Scientist: The target is a DUF4364 domain-containing protein: MSRTGFIQNEMDLKLLVLYIMDRAVAPITFLQLLDLALCDAGVDYFSLTEAVNHLTETEHLSLNGELYSITEKGRRNIEICQSSLPYSVRLRCDENLVKLNDALMRQAQVQTGLQPNEDGTCTVRLYLADEAGPLMELKLISPSLAQGQTLTSKFQQSPEAIYHEIMALLVRHSQEESDSSSEQEA

The starting minibinder is: SELREFIRRRFREYLEQFPGMSLKDIFKHLYEEAKRFYEEQGGTDYAEFMDLFGAVLRELEEEIER

The two are predicted to dock like this:
């Protein structure tokens, strides 16, 4: 394995991976990790894949679905050893981590889910949070998968606007309902 | 395995059809396609997938360096 950047051995490569994973604000995919690790020209895809798999095997990382997270064992390791990682590599990773972490925070704030049901309907889940915490979680049944896909797409485009419209509707409907609800029950 | 043969076939196809494509871009495409293939075959164990993917990548690296 030829190494032409600052990362020159498997130990430093593993430390780079743990450094990134320690500073990621949420679990990330292999491709996200790969993009960050390529901040150094000495990193190659073959060695990185082996390093990630080895760190997972030794329980320094955990893999849940497609998403990697650092473990407590991994955090202890990088806490002790991060000064062995070249400063210029750490600076470049930190710059790229800002962009990734902003995107991860937005993804955590706006979530959607689709689950086709056996009867042809689709269960739709919509979630919105802000920096202060959760704002709204909805579970809806749509008549079809196609309609469910439309709902999630529309929500992802303007989630805050939809939240505000729902809040406005509930406030207005509650006031109108209190005035006329006894007539409807008759 | 079927996944191993899929990855190796696609790698060869990328080299033949896109001779100007960097290895970096080829391997990103291989990852996405291999993951999709694994999922379409009912695969749900991504640790298993990554082990299989990594093993094939090692084979390819040895062949390229040859």
């Amino acid at each position: 394995m030829s190494r032409t950047g600052f990362i020159q051995n498997e130990m430093d490569l593993k430390l780079l991976v743990l450094y990134i994973m320690d500073r990621a604000v949420a679990p990330i995919t292999f491709l996200q990790l790969l993009d960050l690790a390529l901040c150094d020209a000495g990193v190659d895809y073959f060695s990185l894949t082996e390093a990630v798999n080895h760190l997972t095997e030794t329980e320094h990382l955990s893999l849940n679905g497609e998403l990697y997270s650092i473990t407590e064992k991994g955090r202890r390791n990088i806490e002790i050893c991060q000064s062995s990682l070249p400063y210029s590599v750490r600076l470049r990773c930190d710059e790229n981590l800002v962009k990734l972490n902003d995107a991860l925070m937005r993804q955590a704030q706006v979530q959607t889910g689709l689950q086709p049901n056996e009867d042809g309907t689709c269960t739709v889940r919509l979630y919105l949070a802000d920096e202060a915490g959760p704002l709204m979680e909805l579970k809806l049944i749509s008549p079809s998968l196609a309609q469910g896909q439309t709902l999630t797409s529309k929500f992802q485009q303007s989630p805050e606007a939809i939240y505000h419209e729902i809040m406005a509707l509930l406030v207005r409907h509650s006031q109108e309902e209190s005035d006329s609800s006894s007539e409807q029950e008759a | 395995s079927e996944l191993r043969e899929f990855i190796r076939r696609r790698f060869r196809e990328y080299l033949e059809q896109f001779p100007g494509m960097s290895l970096k871009d080829i391997f990103k495409h291989l990852y996405e396609e291999a993951k999709r293939f694994y999922e379409e075959q009912g695969g749900t164990d991504y640790a298993e997938f990554m082990d299989l993917f990594g093993a094939v990548l090692r084979e390819l690296e040895e062949e390229i360096e040859r």

All structures and binding outcomes here are computed predictions, with no experimental measurement behind them.

The first mutant changes the binder's L to V at position 23, K to Y at 35 and R to I at 58. L23 grazes target Y45, while K35 and R58 form salt bridges with target E66 and E50. Do these mutations make it a weaker binder?

Colleague: Yes, it is predicted to be far weaker, with no reliable placement on the target. Losing the positive partners of those glutamates may be the cause, but the mutations aren't separated. The starting design remains our baseline.

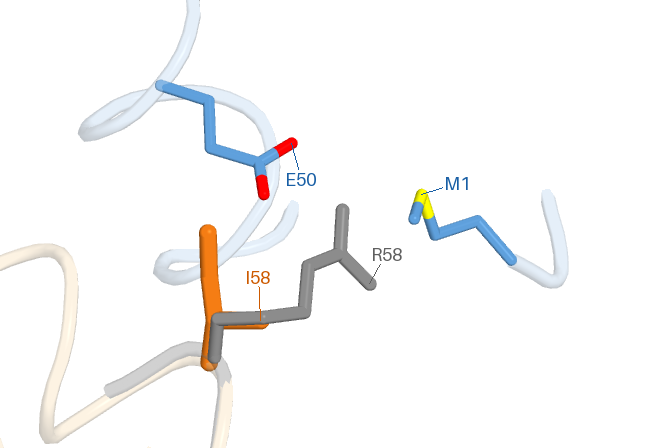
R to I at 58, overlaid on the baseline's pose, with the old side chain gray, the new one orange and target M1 and E50 blue. Only one of the repeated predictions is pictured each time, with dashes for its possible hydrogen bonds; only those that persist from model to model count as bonds in the text.

Scientist: In the binder's third helix, take G to V at 54, L to F at 57 and E to W at 61. G54 skims target T49 and N53, L57 rests on target F46 and T49, and E61 meets target F46 near D44. Should this bind worse than the baseline?

Colleague: Yes, it is expected to bind far worse. No dependable complex emerges. Each replacement is larger, so crowding is a possible explanation.

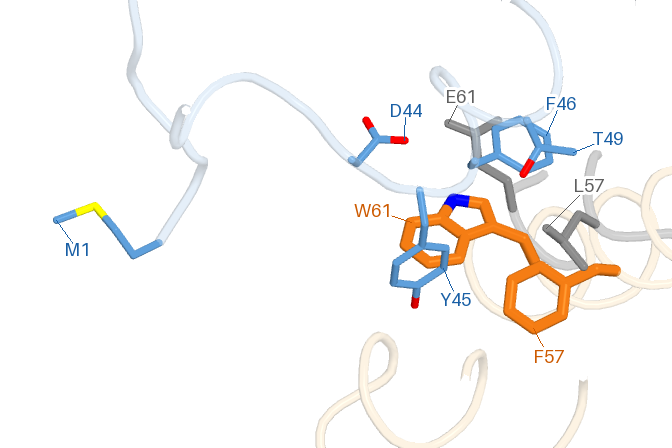
E to W at 61 and L to F at 57, with target D44, Y45, F46 and T49.

Scientist: Next is D to H at 51, E to V at 61 and E to L at 65. D51 and E65 only brush target N53 and M1, and E61 lies against target F46. Is the interaction likely to be reinforced?

Colleague: No, it is predicted to be badly undermined. Removing the negative charge near target D44 looks sensible, but the binder's position becomes uncertain, and the contacts don't explain why.

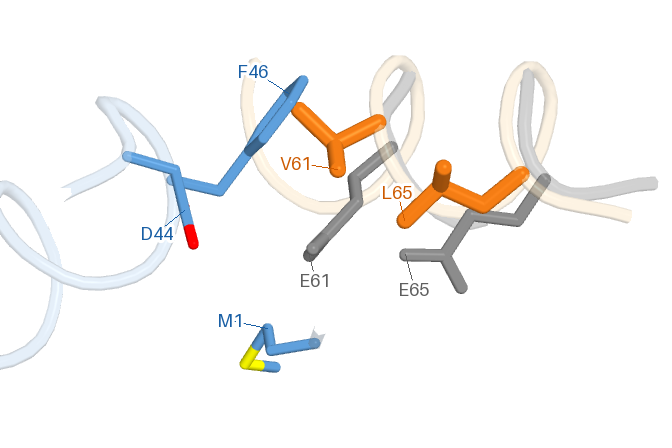
E to V at 61 and E to L at 65, overlaid on the baseline's pose, with target M1, D44 and F46.

Scientist: Consider L to R at 23, M to F at 50 and E to M at 61. L23 and E61 sit by target Y45 and F46. M50 packs against target F30 and has a backbone hydrogen bond to target N53. Would this bind better or worse?

Colleague: Far worse in the prediction, without a credible bound arrangement. A rigid ring may fit poorly where flexible methionine sits, though the other mutations could also be responsible.

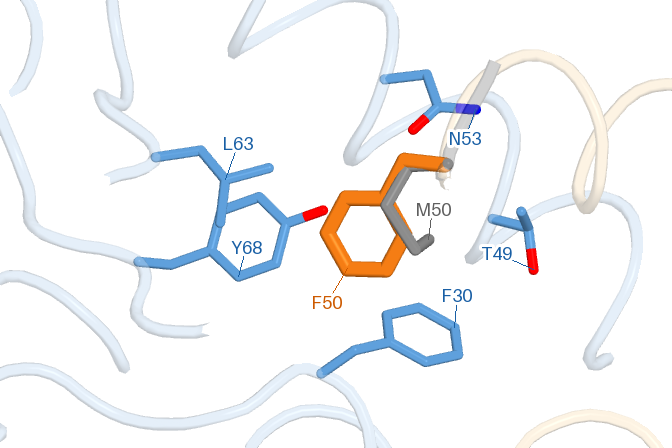
M to F at 50, overlaid on the baseline's pose, with target F30, T49, N53, L63 and Y68.

Scientist: Now Y to F at 31, K to R at 35 and M to I at 50. Y31, in the second helix, covers target F30 and L31, K35 pairs with target E66, and M50 also meets F30. Does this mutant show enhanced affinity?

Colleague: No, predicted affinity is greatly diminished. The substitutions look conservative, yet there is no trustworthy pose to show which one matters.

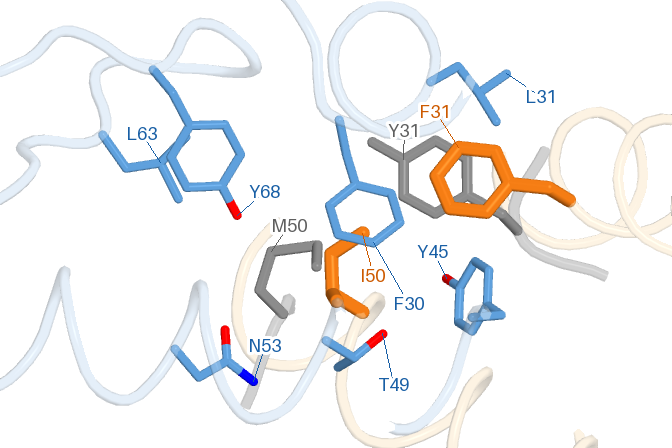
M to I at 50 and Y to F at 31, with target F30, L31 and N53.

Scientist: What about K to I at 24, Y to T at 46 and A to M at 47? K24 lies along target L38 and Y45, binder Y46 sits against target L63, G65 and E66, and A47 just reaches L63. Would these help or hurt?

Colleague: They are predicted to hurt, and the docking becomes unreliable. Threonine may be too small to replace the ring, although its effect isn't isolated.

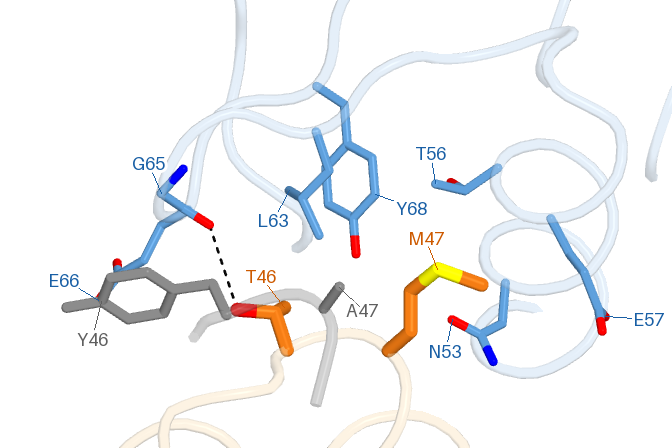
Y to T at 46 and A to M at 47, with target L63, G65, E66 and Y68.

Scientist: Take L to M at position 23 alone, where the second-helix leucine hardly reaches target Y45. Does that make a weaker binder?

Colleague: No, a stronger one is predicted. M23 now packs against Y45, probably because its longer, flexible side chain reaches the ring more easily. This mutant becomes the baseline.

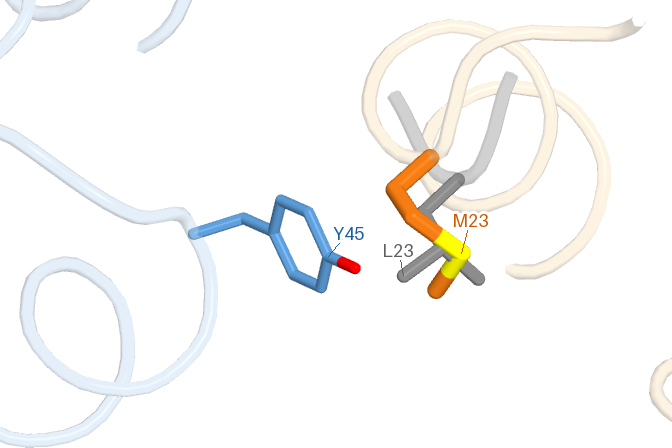
L to M at 23, with target Y45.

Scientist: To that we add F to M at 27 and Y to F at both 31 and 46. F27 contacts target F30, L34 and Y45, Y31 contacts target F30 and L31, and Y46 contacts target L63, G65 and E66. Should this bind worse?

Colleague: Yes, modelled binding is worse. M27 trades its predecessor's partners for target F46, which binder I64 also meets. F31 keeps the same neighbors, and the ring at 46 exchanges target G65 for Y68. Lost aromatic packing at 27 may contribute, as may the change at 46.

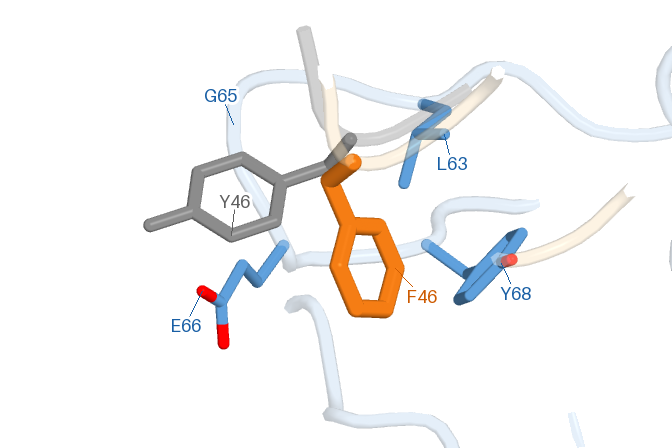
Y to F at 46, with target L63, G65, E66 and Y68.

Scientist: Next come Y to F at 31, R to A at 36 and E to K at 61. Y31 covers target F30 and L31, R36 has no lasting target contact, and E61 touches target F46 close to the like-charged D44. Is the interaction likely to be reinforced?

Colleague: Yes, greatly reinforced in the prediction. K61 still packs against target F46, and adds a salt bridge with D44 and a hydrogen bond to S47. F31 keeps its partners and A36 stays out of contact. Elsewhere, binder F11, Y46 and F53 gain target F46, Y68 and T49 respectively, while Y46 loses target G65 and L57 loses T49. Turning repulsion into attraction is the likeliest reason, though it isn't isolated. All three mutations join M23 in the baseline.

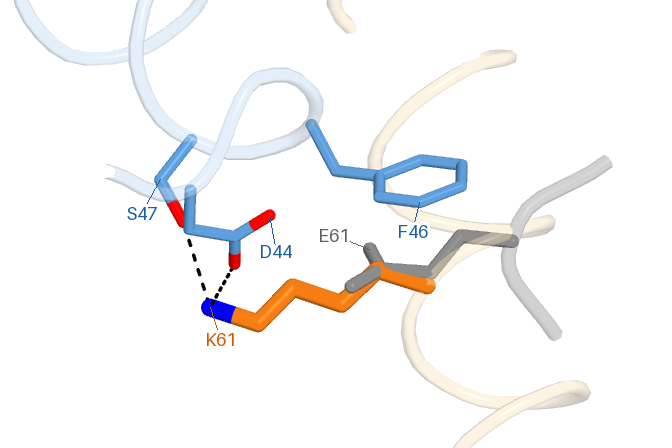
E to K at 61, with target D44, F46 and S47.

Scientist: Now Y to F at position 46 by itself. That tyrosine rests on target L63, E66 and Y68. Would the mutant bind better or worse?

Colleague: It is predicted to bind far worse, with no convincing placement. Only the hydroxyl is removed, which suggests it matters in this baseline, but no hydrogen bond is identified to explain that.

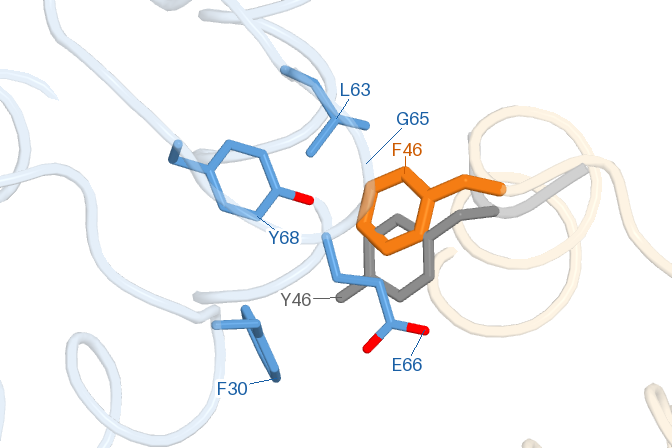
Y to F at 46, overlaid on the baseline's pose, with target L63, E66 and Y68.

Scientist: Suppose Y to F at 46 comes with K to R at 24 and I to V at 26. Y46 has those same partners, K24 lies on target L38 and Y45 and now forms a salt bridge with D35, and I26 makes no persistent contact. Is affinity enhanced?

Colleague: No, computed affinity is sharply diminished, and the pose is again uncertain. The mutation at 46 could account for that, so we learn little about the others.

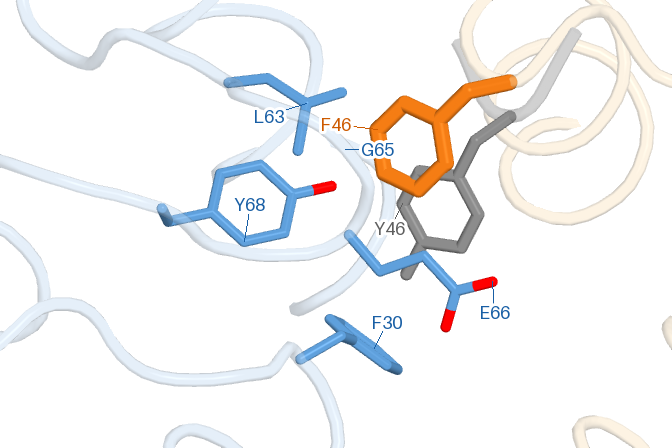
Y to F at 46, superimposed on the baseline's pose, with target F30, L63, E66 and Y68.

Scientist: Try F to H at 31, D to K at 51 and L to A at 57. F31 covers target F30 and L31, D51 skims target N53, and L57 leans on target F46. Would these help or hurt?

Colleague: Hurt, according to the prediction. H31 and A57 keep those partners and K51 brushes target N53 and E57, but binder F11 and R58 stop packing against target F46 and E50. A more polar ring and a shorter side chain probably cover these hydrophobic patches less well.

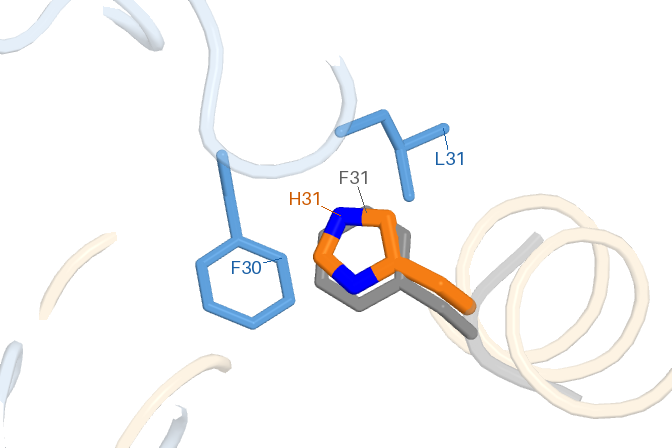
F to H at 31, with target F30 and L31.

Scientist: Does E to Y at position 32, where the second-helix glutamate touches target L31, make a weaker binder?

Colleague: Yes, it is predicted to be weaker. Y32 still meets L31, but binder F27 shifts from target F46 toward F30 and L34, and binder F53 loses target T49. The bulky ring may alter how the helices sit, though the contacts don't settle it.

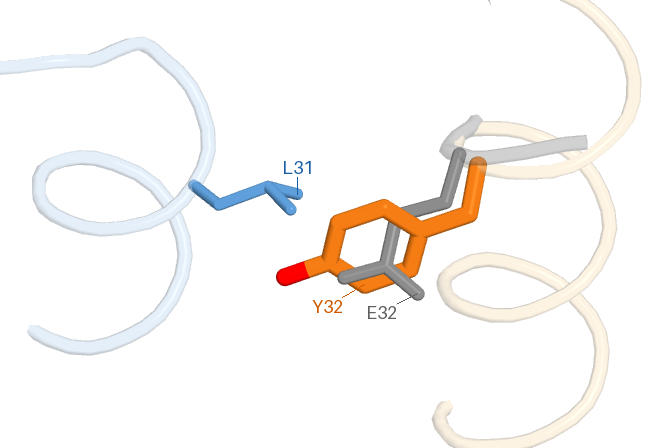
E to Y at 32, with target L31.

Scientist: Then there is F to I at 31, D to I at 51 and K to V at 61. F31 meets target F30 and L31, D51 grazes target N53, and K61 engages target D44, F46 and S47. Is the interaction likely to be reinforced?

Colleague: No, it is expected to be severely undermined. I31 keeps its neighbors and I51 packs against N53, but V61 retains only F46. Binder F11 and F27 lose target F46, and E32 loses target L31. Valine cannot make lysine's salt bridge or hydrogen bond, which plausibly explains part of the drop.

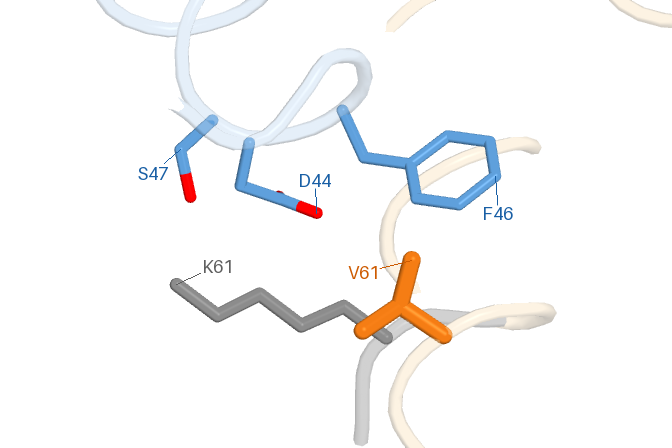
K to V at 61, with target D44, F46 and S47.

Scientist: With Y to H at position 46, replacing the ring against target L63, E66 and Y68, would binding be better or worse?

Colleague: Far worse, as modelled. H46 keeps L63 and E66 but meets target G65 instead of Y68. Binder F27, F53 and R58 also lose packing against target F46, T49 and E50. The smaller, more polar ring may support the whole interface less well.

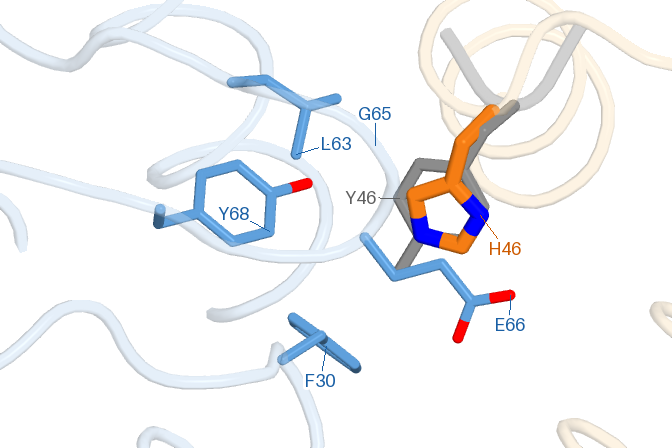
Y to H at 46, with target L63, G65, E66 and Y68.

Scientist: Does D to R at position 51, where aspartate only brushes target N53, enhance affinity over the baseline?

Colleague: No, predicted affinity is comparable, so the baseline stays. R51 makes only glancing contact with target N53 and E57, which probably explains why even a charge reversal matters little.

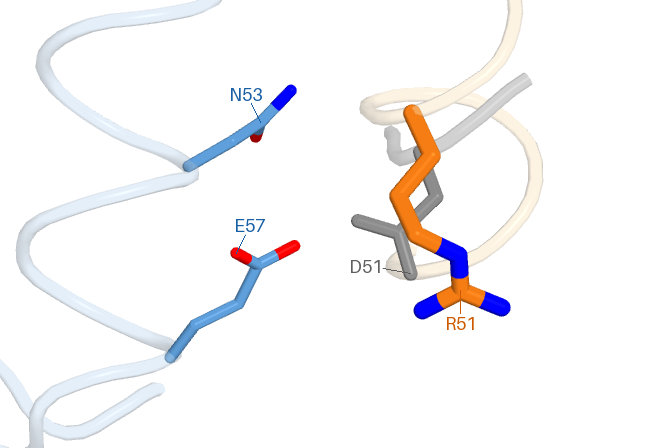
D to R at 51, with target N53 and E57.

Scientist: Consider F to W at 11, Y to F at 46 and L to M at 57. F11, in the first helix, and L57 both touch target F46, while binder Y46 meets target L63, E66 and Y68. Would these help or hurt?

Colleague: Neither, really, in the prediction, and they aren't carried forward. All three keep their partners, while binder F27 moves from target F46 to F30 and L34. Since Y to F at 46 is so damaging alone, the larger W11 or flexible M57 may compensate, but the contacts don't show how.

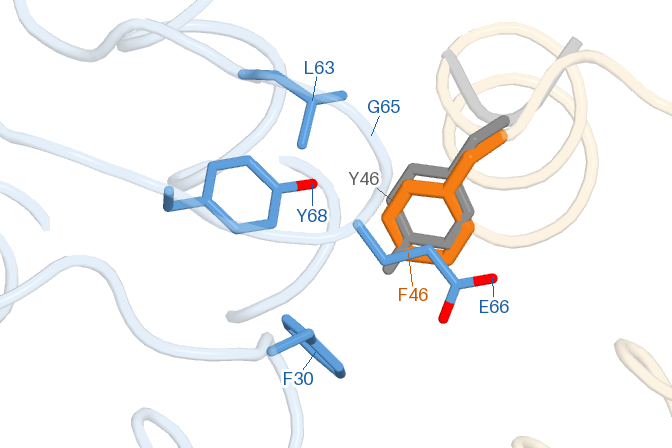
Y to F at 46, with target F30, L63, E66 and Y68.

Scientist: Take K to F at 24, A to M at 47 and L to M at 57. K24 pairs with target D35 and lies along L38 and Y45, A47 grazes target L63, and L57 meets target F46. Should this bind worse than the baseline?

Colleague: No, it is expected to bind about the same, so the baseline stands. F24 gives up the salt bridge but keeps those neighbors and adds target L34. M47 packs against target N53, M57 keeps F46, and binder F27 gains target F30 and L34. Extra packing may offset the lost charge pair.

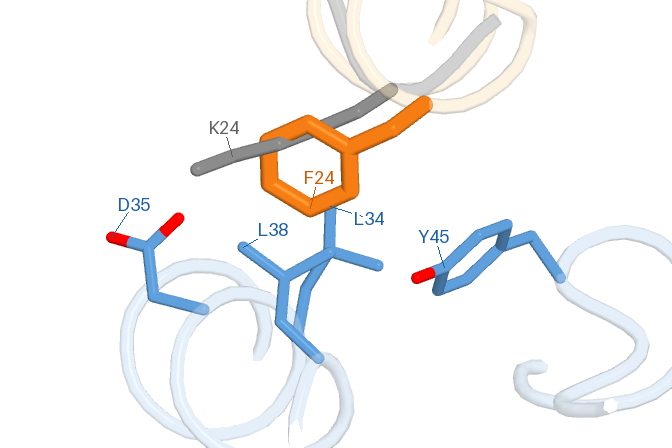
K to F at 24, with target L34, D35, L38 and Y45.

Scientist: Which design comes out best overall?

Colleague: The one with L to M at 23, Y to F at 31, R to A at 36 and E to K at 61. It is predicted to bind far better than the start, with a confidently modelled interface: SELREFIRRRFREYLEQFPGMSMKDIFKHLFEEAKAFYEEQGGTDYAEFMDLFGAVLRELKEEIER

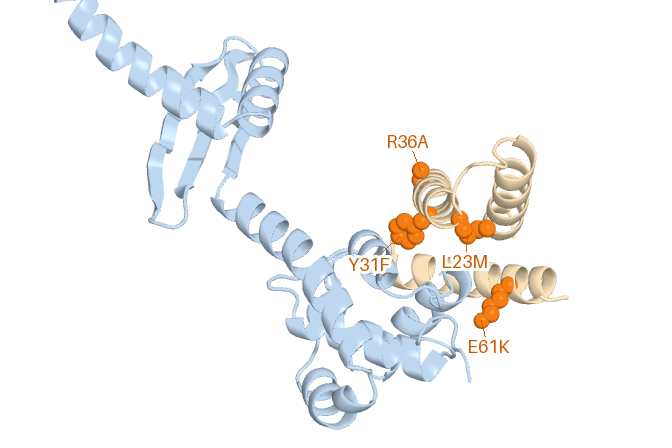
The whole final complex, with the target pale blue, the binder pale orange and side chains that differ from the start as orange spheres.

Scientist: What does this target want from a binder?

Colleague: The predictions favor hydrophobic cover for its aromatic residues. Binder F11, F27, L57, L60 and I64 gather around target F46, binder M23 and F27 cover target Y45, and binder F31 and M50 meet target F30. Methionine is preferred to leucine at 23. Binder position 46 favors tyrosine against target L63, E66 and Y68, with phenylalanine matching it only alongside W11 and M57.

Around that packing, they favor positive side chains facing the target's acids: binder K61 at D44, K24 and K28 at D35, K35 at E66 and R58 at E50. None of these pairs is tested alone, and the one at 24 appears replaceable when packing is added. Position 51 tolerates either charge.

They argue against tyrosine at 32 and a lone swap to histidine or phenylalanine at 46. Less certainly, because the mutations come in groups, they discourage an acid facing target D44, stripping away salt bridges, and shrinking the hydrophobic side chains at 27, 31 and 57.